# Shaping a minibinder for a helix-turn-helix protein from Nonomuraea

The surface in question belongs to a helix-turn-helix domain-containing protein from Nonomuraea. It is part helix and part loop, rich in arginines, with aspartates and hydrophobic side chains among them. The binder is a 92-residue miniprotein.

Target sequence: MKSSPKVDGRQQQDDHLPLLLTIPQVAKELGLKSRDAVYDRIRSGQLRAVDVAGPGSTRTLLRVPADSLRDYIRACPEVHNP

Starting binder: QSLLERLRRNGPGPSDELELLRAFRRDVEKVEREKRPLPLVVSRYRPIRERMSGPAEELKRVLRRSEDKGGLYDLEEIRRAAERAVRRAERQ

The two are predicted to dock like this:
């Protein structure tokens, strides 16, 4: 009657990542030179972003879910050895 | 598009500031119609915007505050600041 296992790989990254990252935080975690590099990746669809601004306004507040960051890293091509 | 690429290579000259501000105002005015997230529109202009002076100073402050407040962008505030920047540049 015992259930189940946990996926341990997430623990190493989750210990220091918020659920939602700001654009500068994403740049820092990925080692990108600027916020513009993060926006480029959002525009291309490589990173997902969500808008968490309050309802009923013309405001926009973009955040990147931590899972989007993890998925981005998993999708990066590995450097091959010839 | 091609305007931004040229200005990134060459830097803005004095006449480029009005053209750039008009392009920015135009892109901001399209945000609702084209359903583009405003921060993505703003980000395309940021490298060149920081090198502008004079008429754009208020707009730069508004955008910097938006970026500093965790990236909270208000369309009406930015639209008005862009309009004022264009008006100031046209008076030069």
């Amino acid at each position: 009657m015992k259930s189940s296992p946990k996926v341990d790989g997430r623990q190493q990254q989750d210990d220091h990542l918020p659920l939602l990252l700001t654009i500068p935080q994403v740049a820092k975690e990925l080692g990108l030179k600027s916020r513009d590099a993060v926006y480029d990746r959002i525009r291309s669809g490589q990173l997902r972003a969500v808008d968490v601004a309050g309802p009923g306004s013309t405001r926009t507040l973009l955040r990147v879910p931590a899972d989007s960051l993890r998925d981005y890293i998993r999708a990066c091509p590995e450097v091959h050895n010839p | 598009q091609s305007l931004l690429e040229r200005l990134r290579r060459n830097g803005p000259g004095p006449s480029d500031e009005l053209e750039l501000l008009r392009a920015f105002r135009r892109d901001v005015e399209k945000v609702e119609r084209e359903k583009r997230p405003l921060p993505l529109v703003v980000s395309r202009y940021r490298p060149i915007r920081e090198r502008m002076s004079g008429p754009a100073e208020e707009l730069k402050r508004v955008l910097r505050r938006s970026e500093d407040k965790g990236g909270l962008y208000d369309l009406e505030e930015i639209r008005r600041a862009a309009e004022r920047a264009v008006r100031r540049a046209e008076r030069q």

All structures and shifts in binding described here come from computation, and none has been checked by experiment. Each variant is built on the working design, the best so far, and compared with it. The starting binder has no reliably predicted position on the target, so its residues have no known partners.

## 1. What does R33N + L40F + M52F + L72A do?

Three loop residues change, along with L40 in the binder's helix 3. The variant is expected to reduce affinity and is dropped. Its placement stays uncertain, so no contact explains the loss.

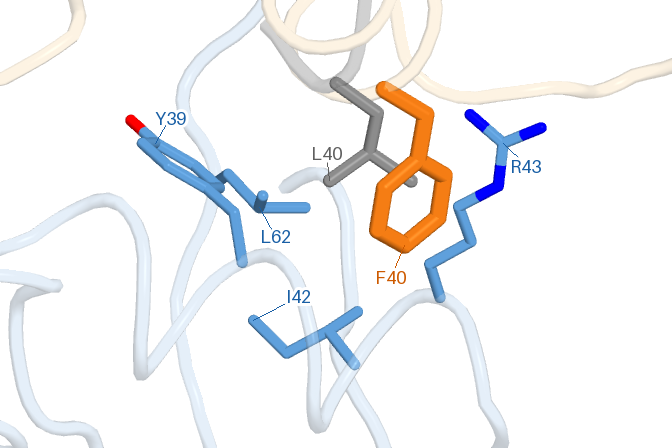
L40F near the target's Y39, I42, R43 and L62, with the old side chain in gray, the new one in orange and target residues in blue. The close-ups each come from a single predicted structure, whose polar contacts are dashed; the discussion ignores those that don't recur across predictions.

## 2. How does L40K + Y73W + L75I fare?

Helix 3 gains a charge, a loop aromatic grows, and a helix 5 leucine becomes its isomer. Affinity is predicted to fall, again without a dependable model of the complex.

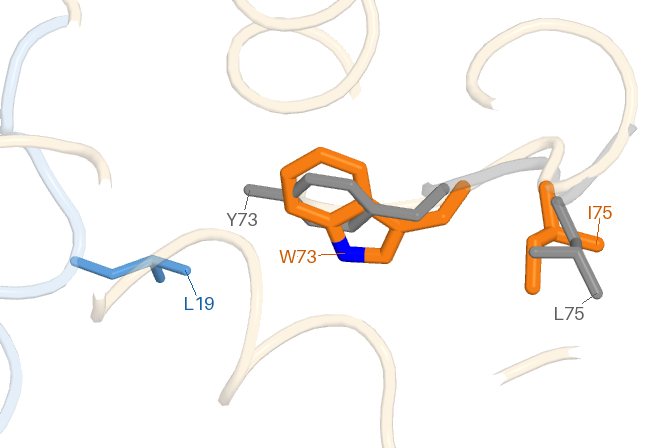
Y73W and L75I near the target's L19, with the old binder overlaid on the new pose.

## 3. What about S43V + G71I?

Branched hydrophobic side chains replace a helix 3 serine and a loop glycine. This pair is expected to reduce affinity. Both substitutions restrict the backbone, though their effect at the interface cannot be read.

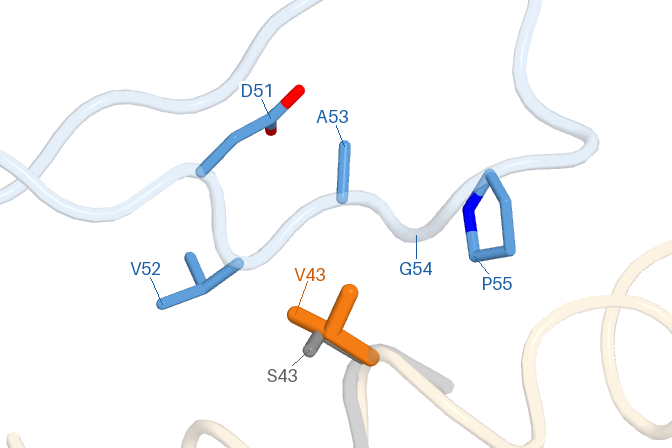
S43V beside the target's D51 to P55, with the old binder overlaid on the new pose.

## 4. Does S43G + E67D + K69N change the picture?

Three side chains shrink, one in helix 3 and two in helix 4. The prediction is for lower affinity, and the binder still finds no definite site.

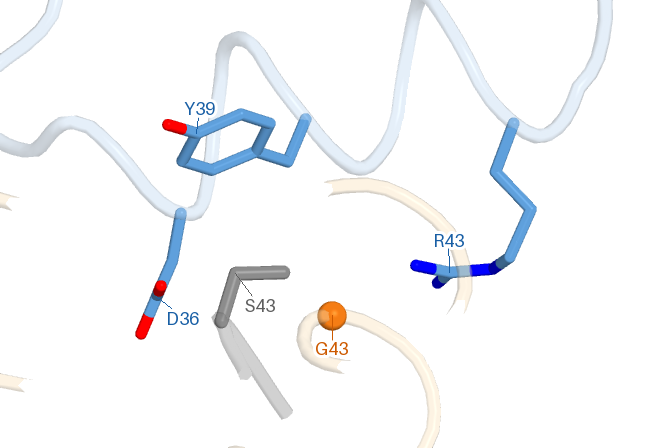
S43G with the target's D36, Y39 and R43.

## 5. What comes of L38F + S43F + G70Y + E76S?

Two aromatic rings enter helix 3 and another enters a loop, while helix 5 loses an acid. Together they are expected to reduce affinity. The added bulk yields no trustworthy interface.

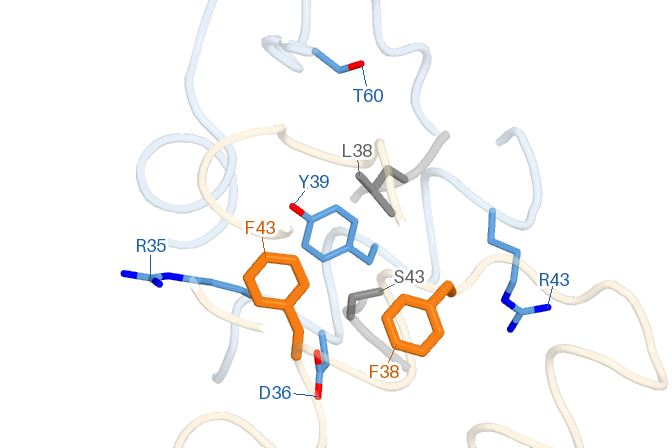
S43F and L38F with the target's R35, D36, Y39, R43 and T60.

## 6. Where does L38E + E67D + L72E lead?

Two leucines become acids, and an existing acid is shortened. Predicted affinity drops, with the placement unresolved. Negative charge might seem to suit an arginine-rich target, but these additions are not enough.

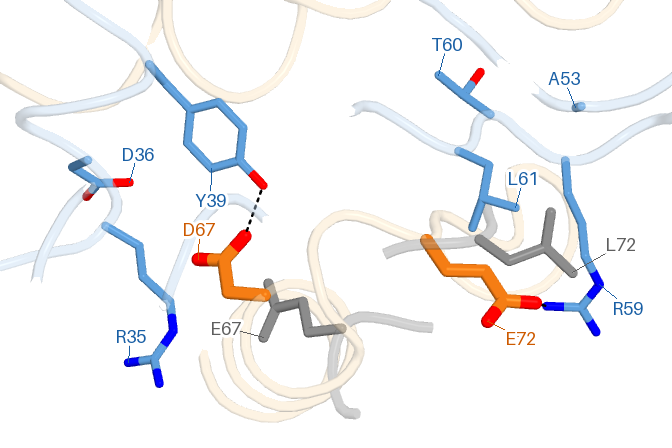
L72E and E67D among target residues including R35, Y39, R59 and L61.

## 7. How does E32D + P47V + G71Y + L72Q compare?

Helix 3 loses a proline, and three loop residues change. This combination is expected to reduce affinity too, for reasons the uncertain structure cannot reveal.

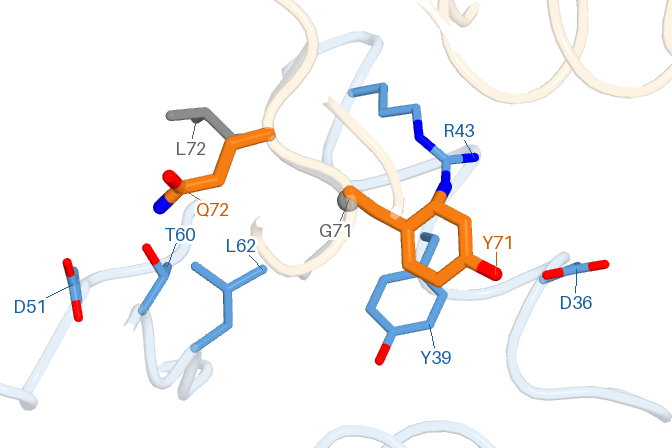
G71Y and L72Q near target residues including Y39, R43 and L62, with the old binder overlaid on the new pose.

## 8. What follows from L72M + Y73G + D74S + E76S?

The stretch leading into helix 5 gives up a ring and two negative charges. Weaker binding is predicted, and no contacts can be assigned.

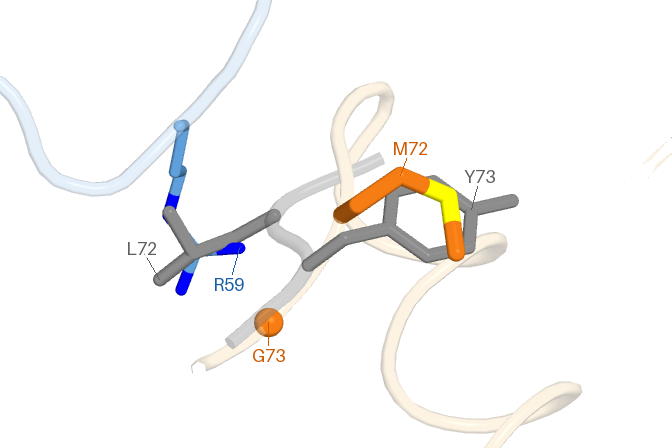
L72M and Y73G near the target's R59, with the old binder overlaid on the new pose.

## 9. What is the effect of G71S + D74K?

The same loop gains a hydroxyl and has one charge reversed. The expected effect is reduced affinity. Repulsion from the target's arginines is conceivable, but there is no firm structure to show it.

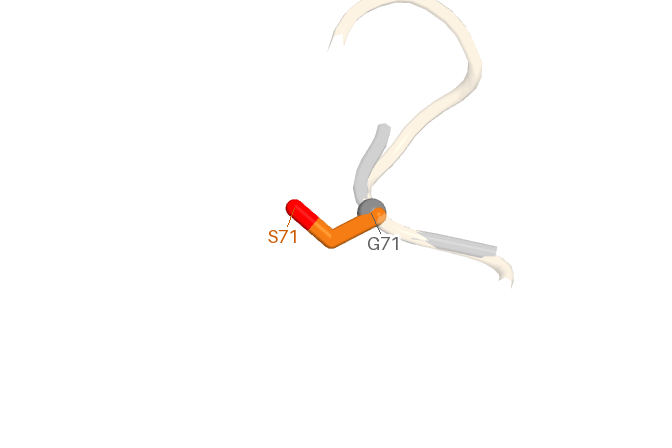
G71S, with the old binder overlaid on the new pose and no target residue close enough to draw.

## 10. And L40F + R46K + Y73A?

Helix 3 takes a ring and trades one base for another, while the loop loses its tyrosine. Affinity is expected to decline, with the binding mode still unclear. The starting sequence remains the working design.

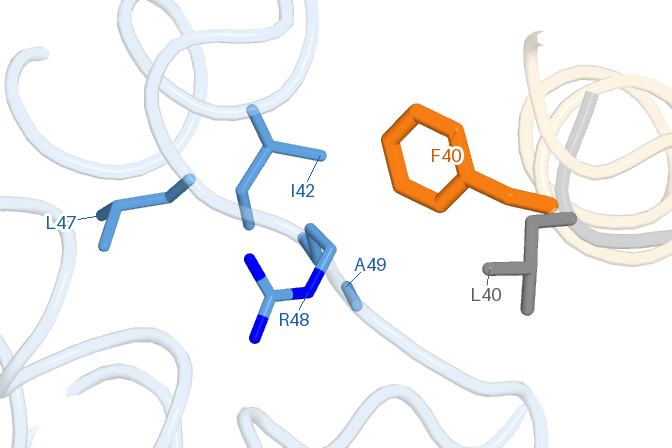
L40F near the target's I42, L47, R48 and A49, with the old binder overlaid on the new pose.

## 11. What happens with R49L + G71D + L75I?

Helix 3 loses a positive charge, the loop gains a negative one, and helix 5 takes an isoleucine. Affinity is expected to stay about the same. The placement remains doubtful, and the variant is not kept.

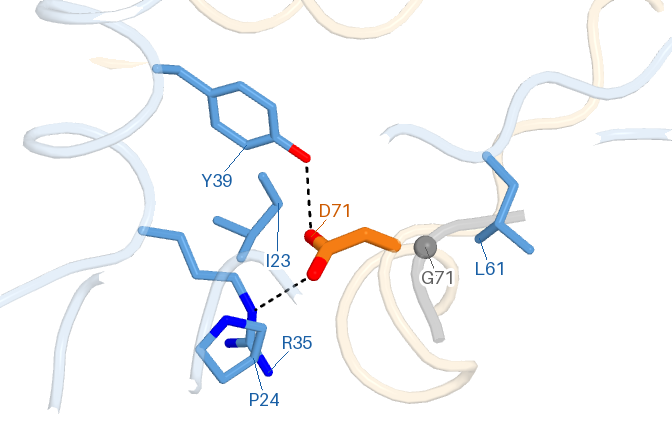
G71D with the target's I23, P24, R35, Y39 and L61.

## 12. What does R36S + E67D + G71D + A81V bring?

These substitutions fall in helix 3, helix 4, the following loop and helix 5, at positions with no established partners. The variant is expected to enhance affinity greatly and becomes the working design.

The binder now has a defined place on the target. Its D71 forms a salt bridge with the target's R35 and a hydrogen bond to the target's Y39, which glycine's missing side chain could never supply. The binder's D67 only grazes that arginine, while S36 and V81 make no lasting contact. D71 looks like an anchor, yet it brought no gain in variant 11, so it probably needs help from the accompanying changes.

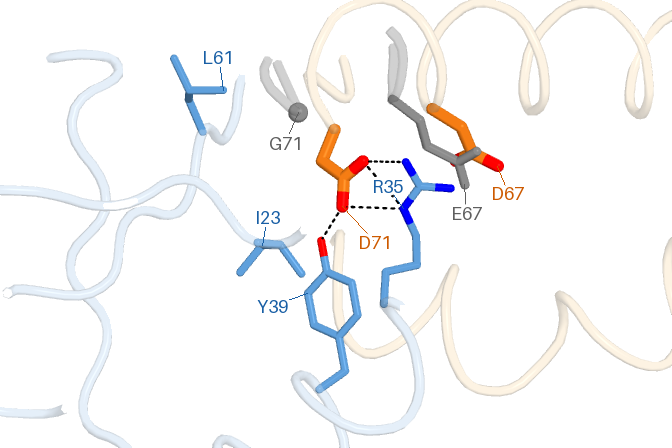
G71D and E67D with the target's I23, R35, Y39 and L61.

## 13. Does P12F + K69E matter?

Neither P12, in a loop, nor K69, in helix 4, keeps contact with the target. The pair is expected to enhance affinity, and both substitutions are carried forward.

The new residues also lack steady partners, so contacts do not explain the gain. A more negative binder may suit the basic target, but that is a guess.

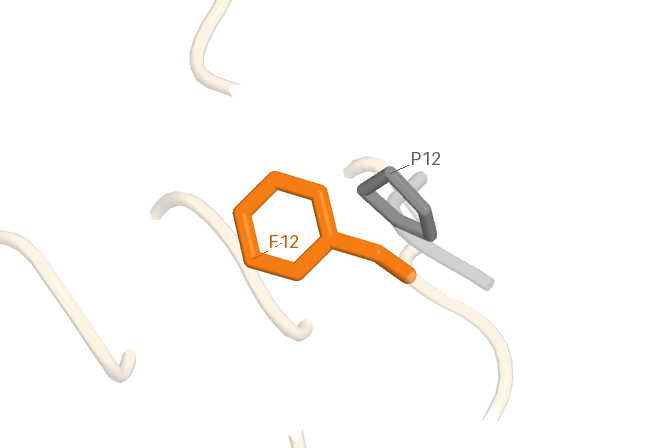
P12F, with no target residue close enough to draw.

## 14. What results from E32R + P37K + D67E?

The binder's E32, in a loop, and P37, in helix 3, are off the interface. D67 has a backbone hydrogen bond to the target's R35, and here reverts to glutamate. A large enhancement of affinity is expected, making this the working design.

R32 and K37 have no steady partners, and E67 merely brushes the target's R35. The gain appears at the binder's unchanged K35, which now forms a salt bridge with the target's D51 and packs against its S57 and T58. Removing a nearby proline may let helix 3 present this lysine better, although no substitution is tested alone.

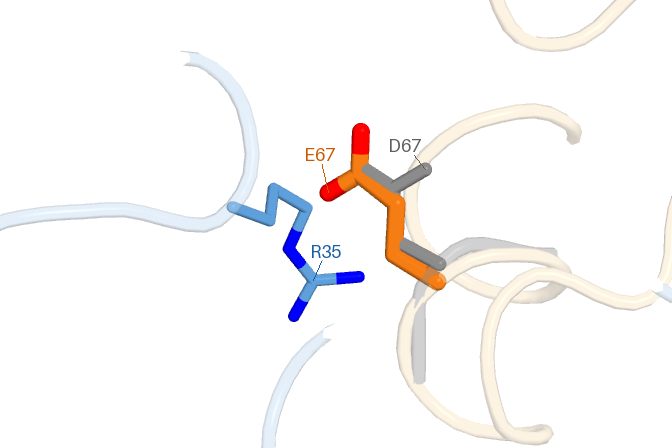
D67E beside the target's R35.

## 15. How does the interface respond to S36R + R46S?

Both positions lie in helix 3. The binder's S36 rests against the target's D51 and hydrogen bonds to it. Its R46 forms a salt bridge with the target's D36 and packs beside the like-charged R35. The variant is expected to reduce affinity sharply and is discarded.

S46 manages a hydrogen bond to the target's D36, but the binder's R36 finds no steady partner. The binder's K37 takes over the salt bridge to the target's D51, while K35 loses it, along with its packing on the target's S57 and T58. Displacing K35 and losing R46's charge are both plausible costs.

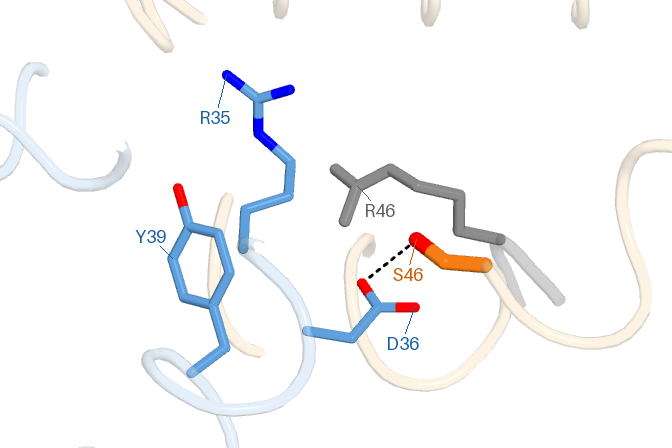
R46S with the target's R35, D36 and Y39.

## 16. What does R46Y + G70I + L72A do to the fit?

The binder's R46 pairs with the target's D36. In the loop, G70 lies at the fringe of the target's L61 and R63, and L72 packs against the target's R59 and L61. Predicted affinity falls steeply, so the working design stands.

Y46 lies against the target's R35 but cannot form a salt bridge, and A72 hardly reaches the leucine's former partners. The binder also loses the hydrogen bond from S43 to the target's D36 and the salt bridge from D74 to the target's R59. New packing, including I70 against the target's T22 and P24, apparently cannot compensate.

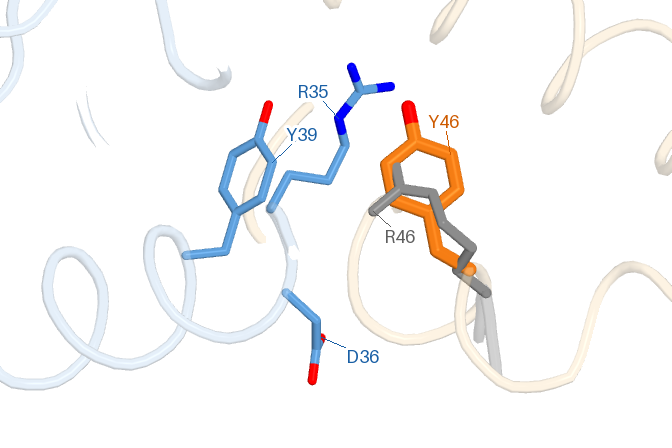
R46Y with the target's R35, D36 and Y39.

## 17. How does S36R + L63F + E76G turn out?

The binder's S36 hydrogen bonds to the target's D51, L63 in helix 4 is off the interface, and E76 in helix 5 leans on the target's T58. These changes are expected to reduce affinity substantially and are not kept.

The binder's R36 touches the target's D51 without forming a hydrogen bond or salt bridge, while F63 and G76 have no steady contacts. The binder's S43 switches from the target's D36 to its R43, and E67 gains a salt bridge to the target's R35. With variant 15, this suggests that arginine fits binder position 36 poorly despite the nearby acid, though other substitutions accompany it both times.

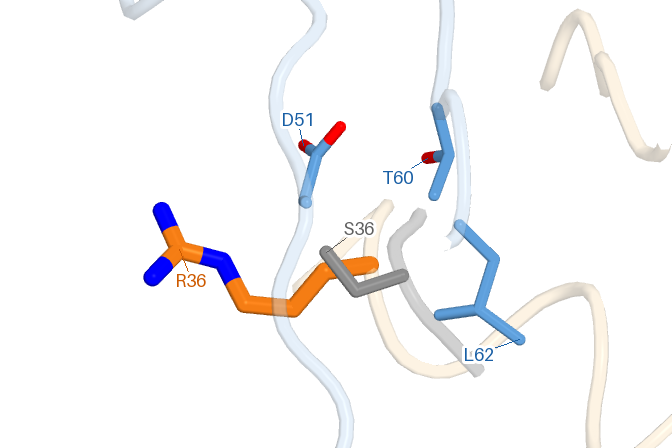
S36R with the target's D51, T60 and L62.

## 18. What is the result of K35E + L40K + L75N?

The binder's K35 pairs with the target's D51 and hydrogen bonds to the backbone of its G54 and R59. L40 packs against the target's Y39 and I42, and L75 shares a backbone hydrogen bond with the target's T58. A severe reduction in affinity is expected, and the variant is rejected.

The binder no longer has a reliable position. Glutamate at 35 would likely repel the target's D51 and cannot donate lysine's hydrogen bonds, while lysine at 40 would put charge on a hydrophobic patch. Any of the three changes could contribute.

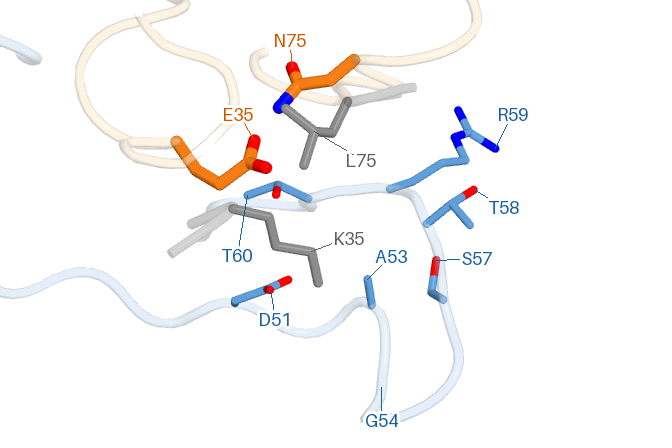
K35E and L75N with the target's D51, A53, G54 and S57 to T60.

## 19. What about L18I + S43G + R46G + L72D?

The binder's L18, in helix 2, is off the interface. S43 and R46 both hold the target's D36, and L72 covers the target's R59 and L61. The set is expected to reduce affinity heavily and is left behind.

I18 and G46 make no steady contact, and G43 scarcely meets the target's D36. D72 stays against the target's L61 and gains a salt bridge to its R63, while E67 gains one to its R35. These seem insufficient to offset the lost grip on the target's D36, and two glycines may also loosen helix 3.

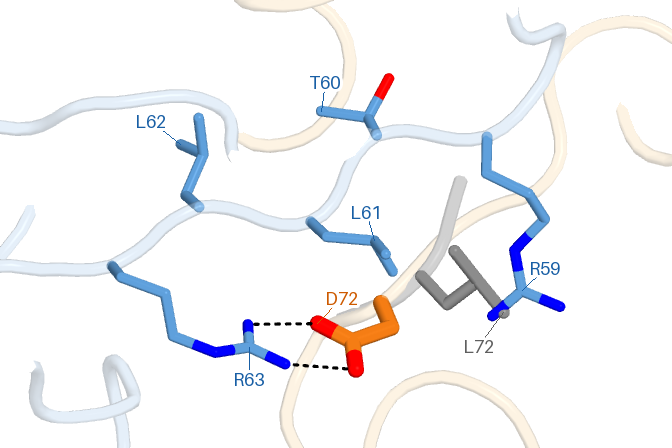
L72D with the target's R59, T60, L61, L62 and R63.

## What the target wants from a binder

The best design is variant 14, which differs from the start by P12F + E32R + R36S + P37K + K69E + G71D + A81V. It has a confidently modelled interface and is expected to bind far more strongly.

Final binder: QSLLERLRRNGFGPSDELELLRAFRRDVEKVRREKSKLPLVVSRYRPIRERMSGPAEELKRVLRRSEDEGDLYDLEEIRRVAERAVRRAERQ

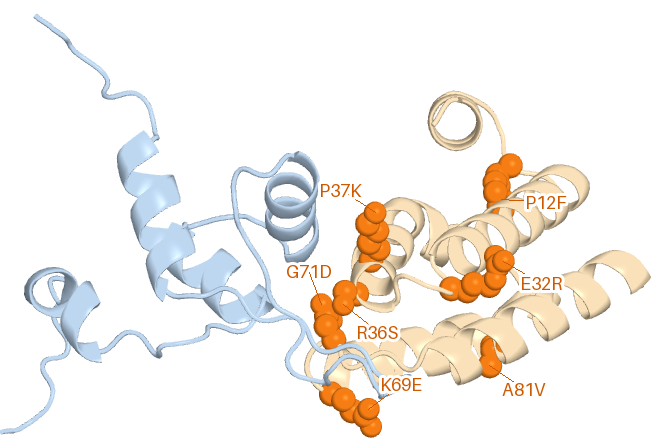
The final complex, with the target in pale blue, the binder in pale orange and side chains that differ from the start as orange spheres.

Along the binder's helix 3, the predictions favor lysine at 35 and a small hydrogen-bonding residue at 36, both engaging the target's D51. Nonpolar P39 and L40 cover the target's Y39 and neighboring hydrophobic residues. Serine at 43 and arginine at 46 hold the target's D36.

From the binder's loop into helix 5, they favor aspartates at 71 and 74, facing the target's R35 and R59, and leucine at 72 against the target's L61. The binder's Y73 and L75 pair backbone to backbone with the target's T60 and T58.

The predictions disfavor variants with an acid at binder position 35, arginine at 36, lysine at 40, no positive charge at 46, or a small or charged residue at 72. Because the substitutions came in groups, each of these preferences is an inference. The common thread is to place each charge where it can reach its partner while preserving the hydrophobic packing between them.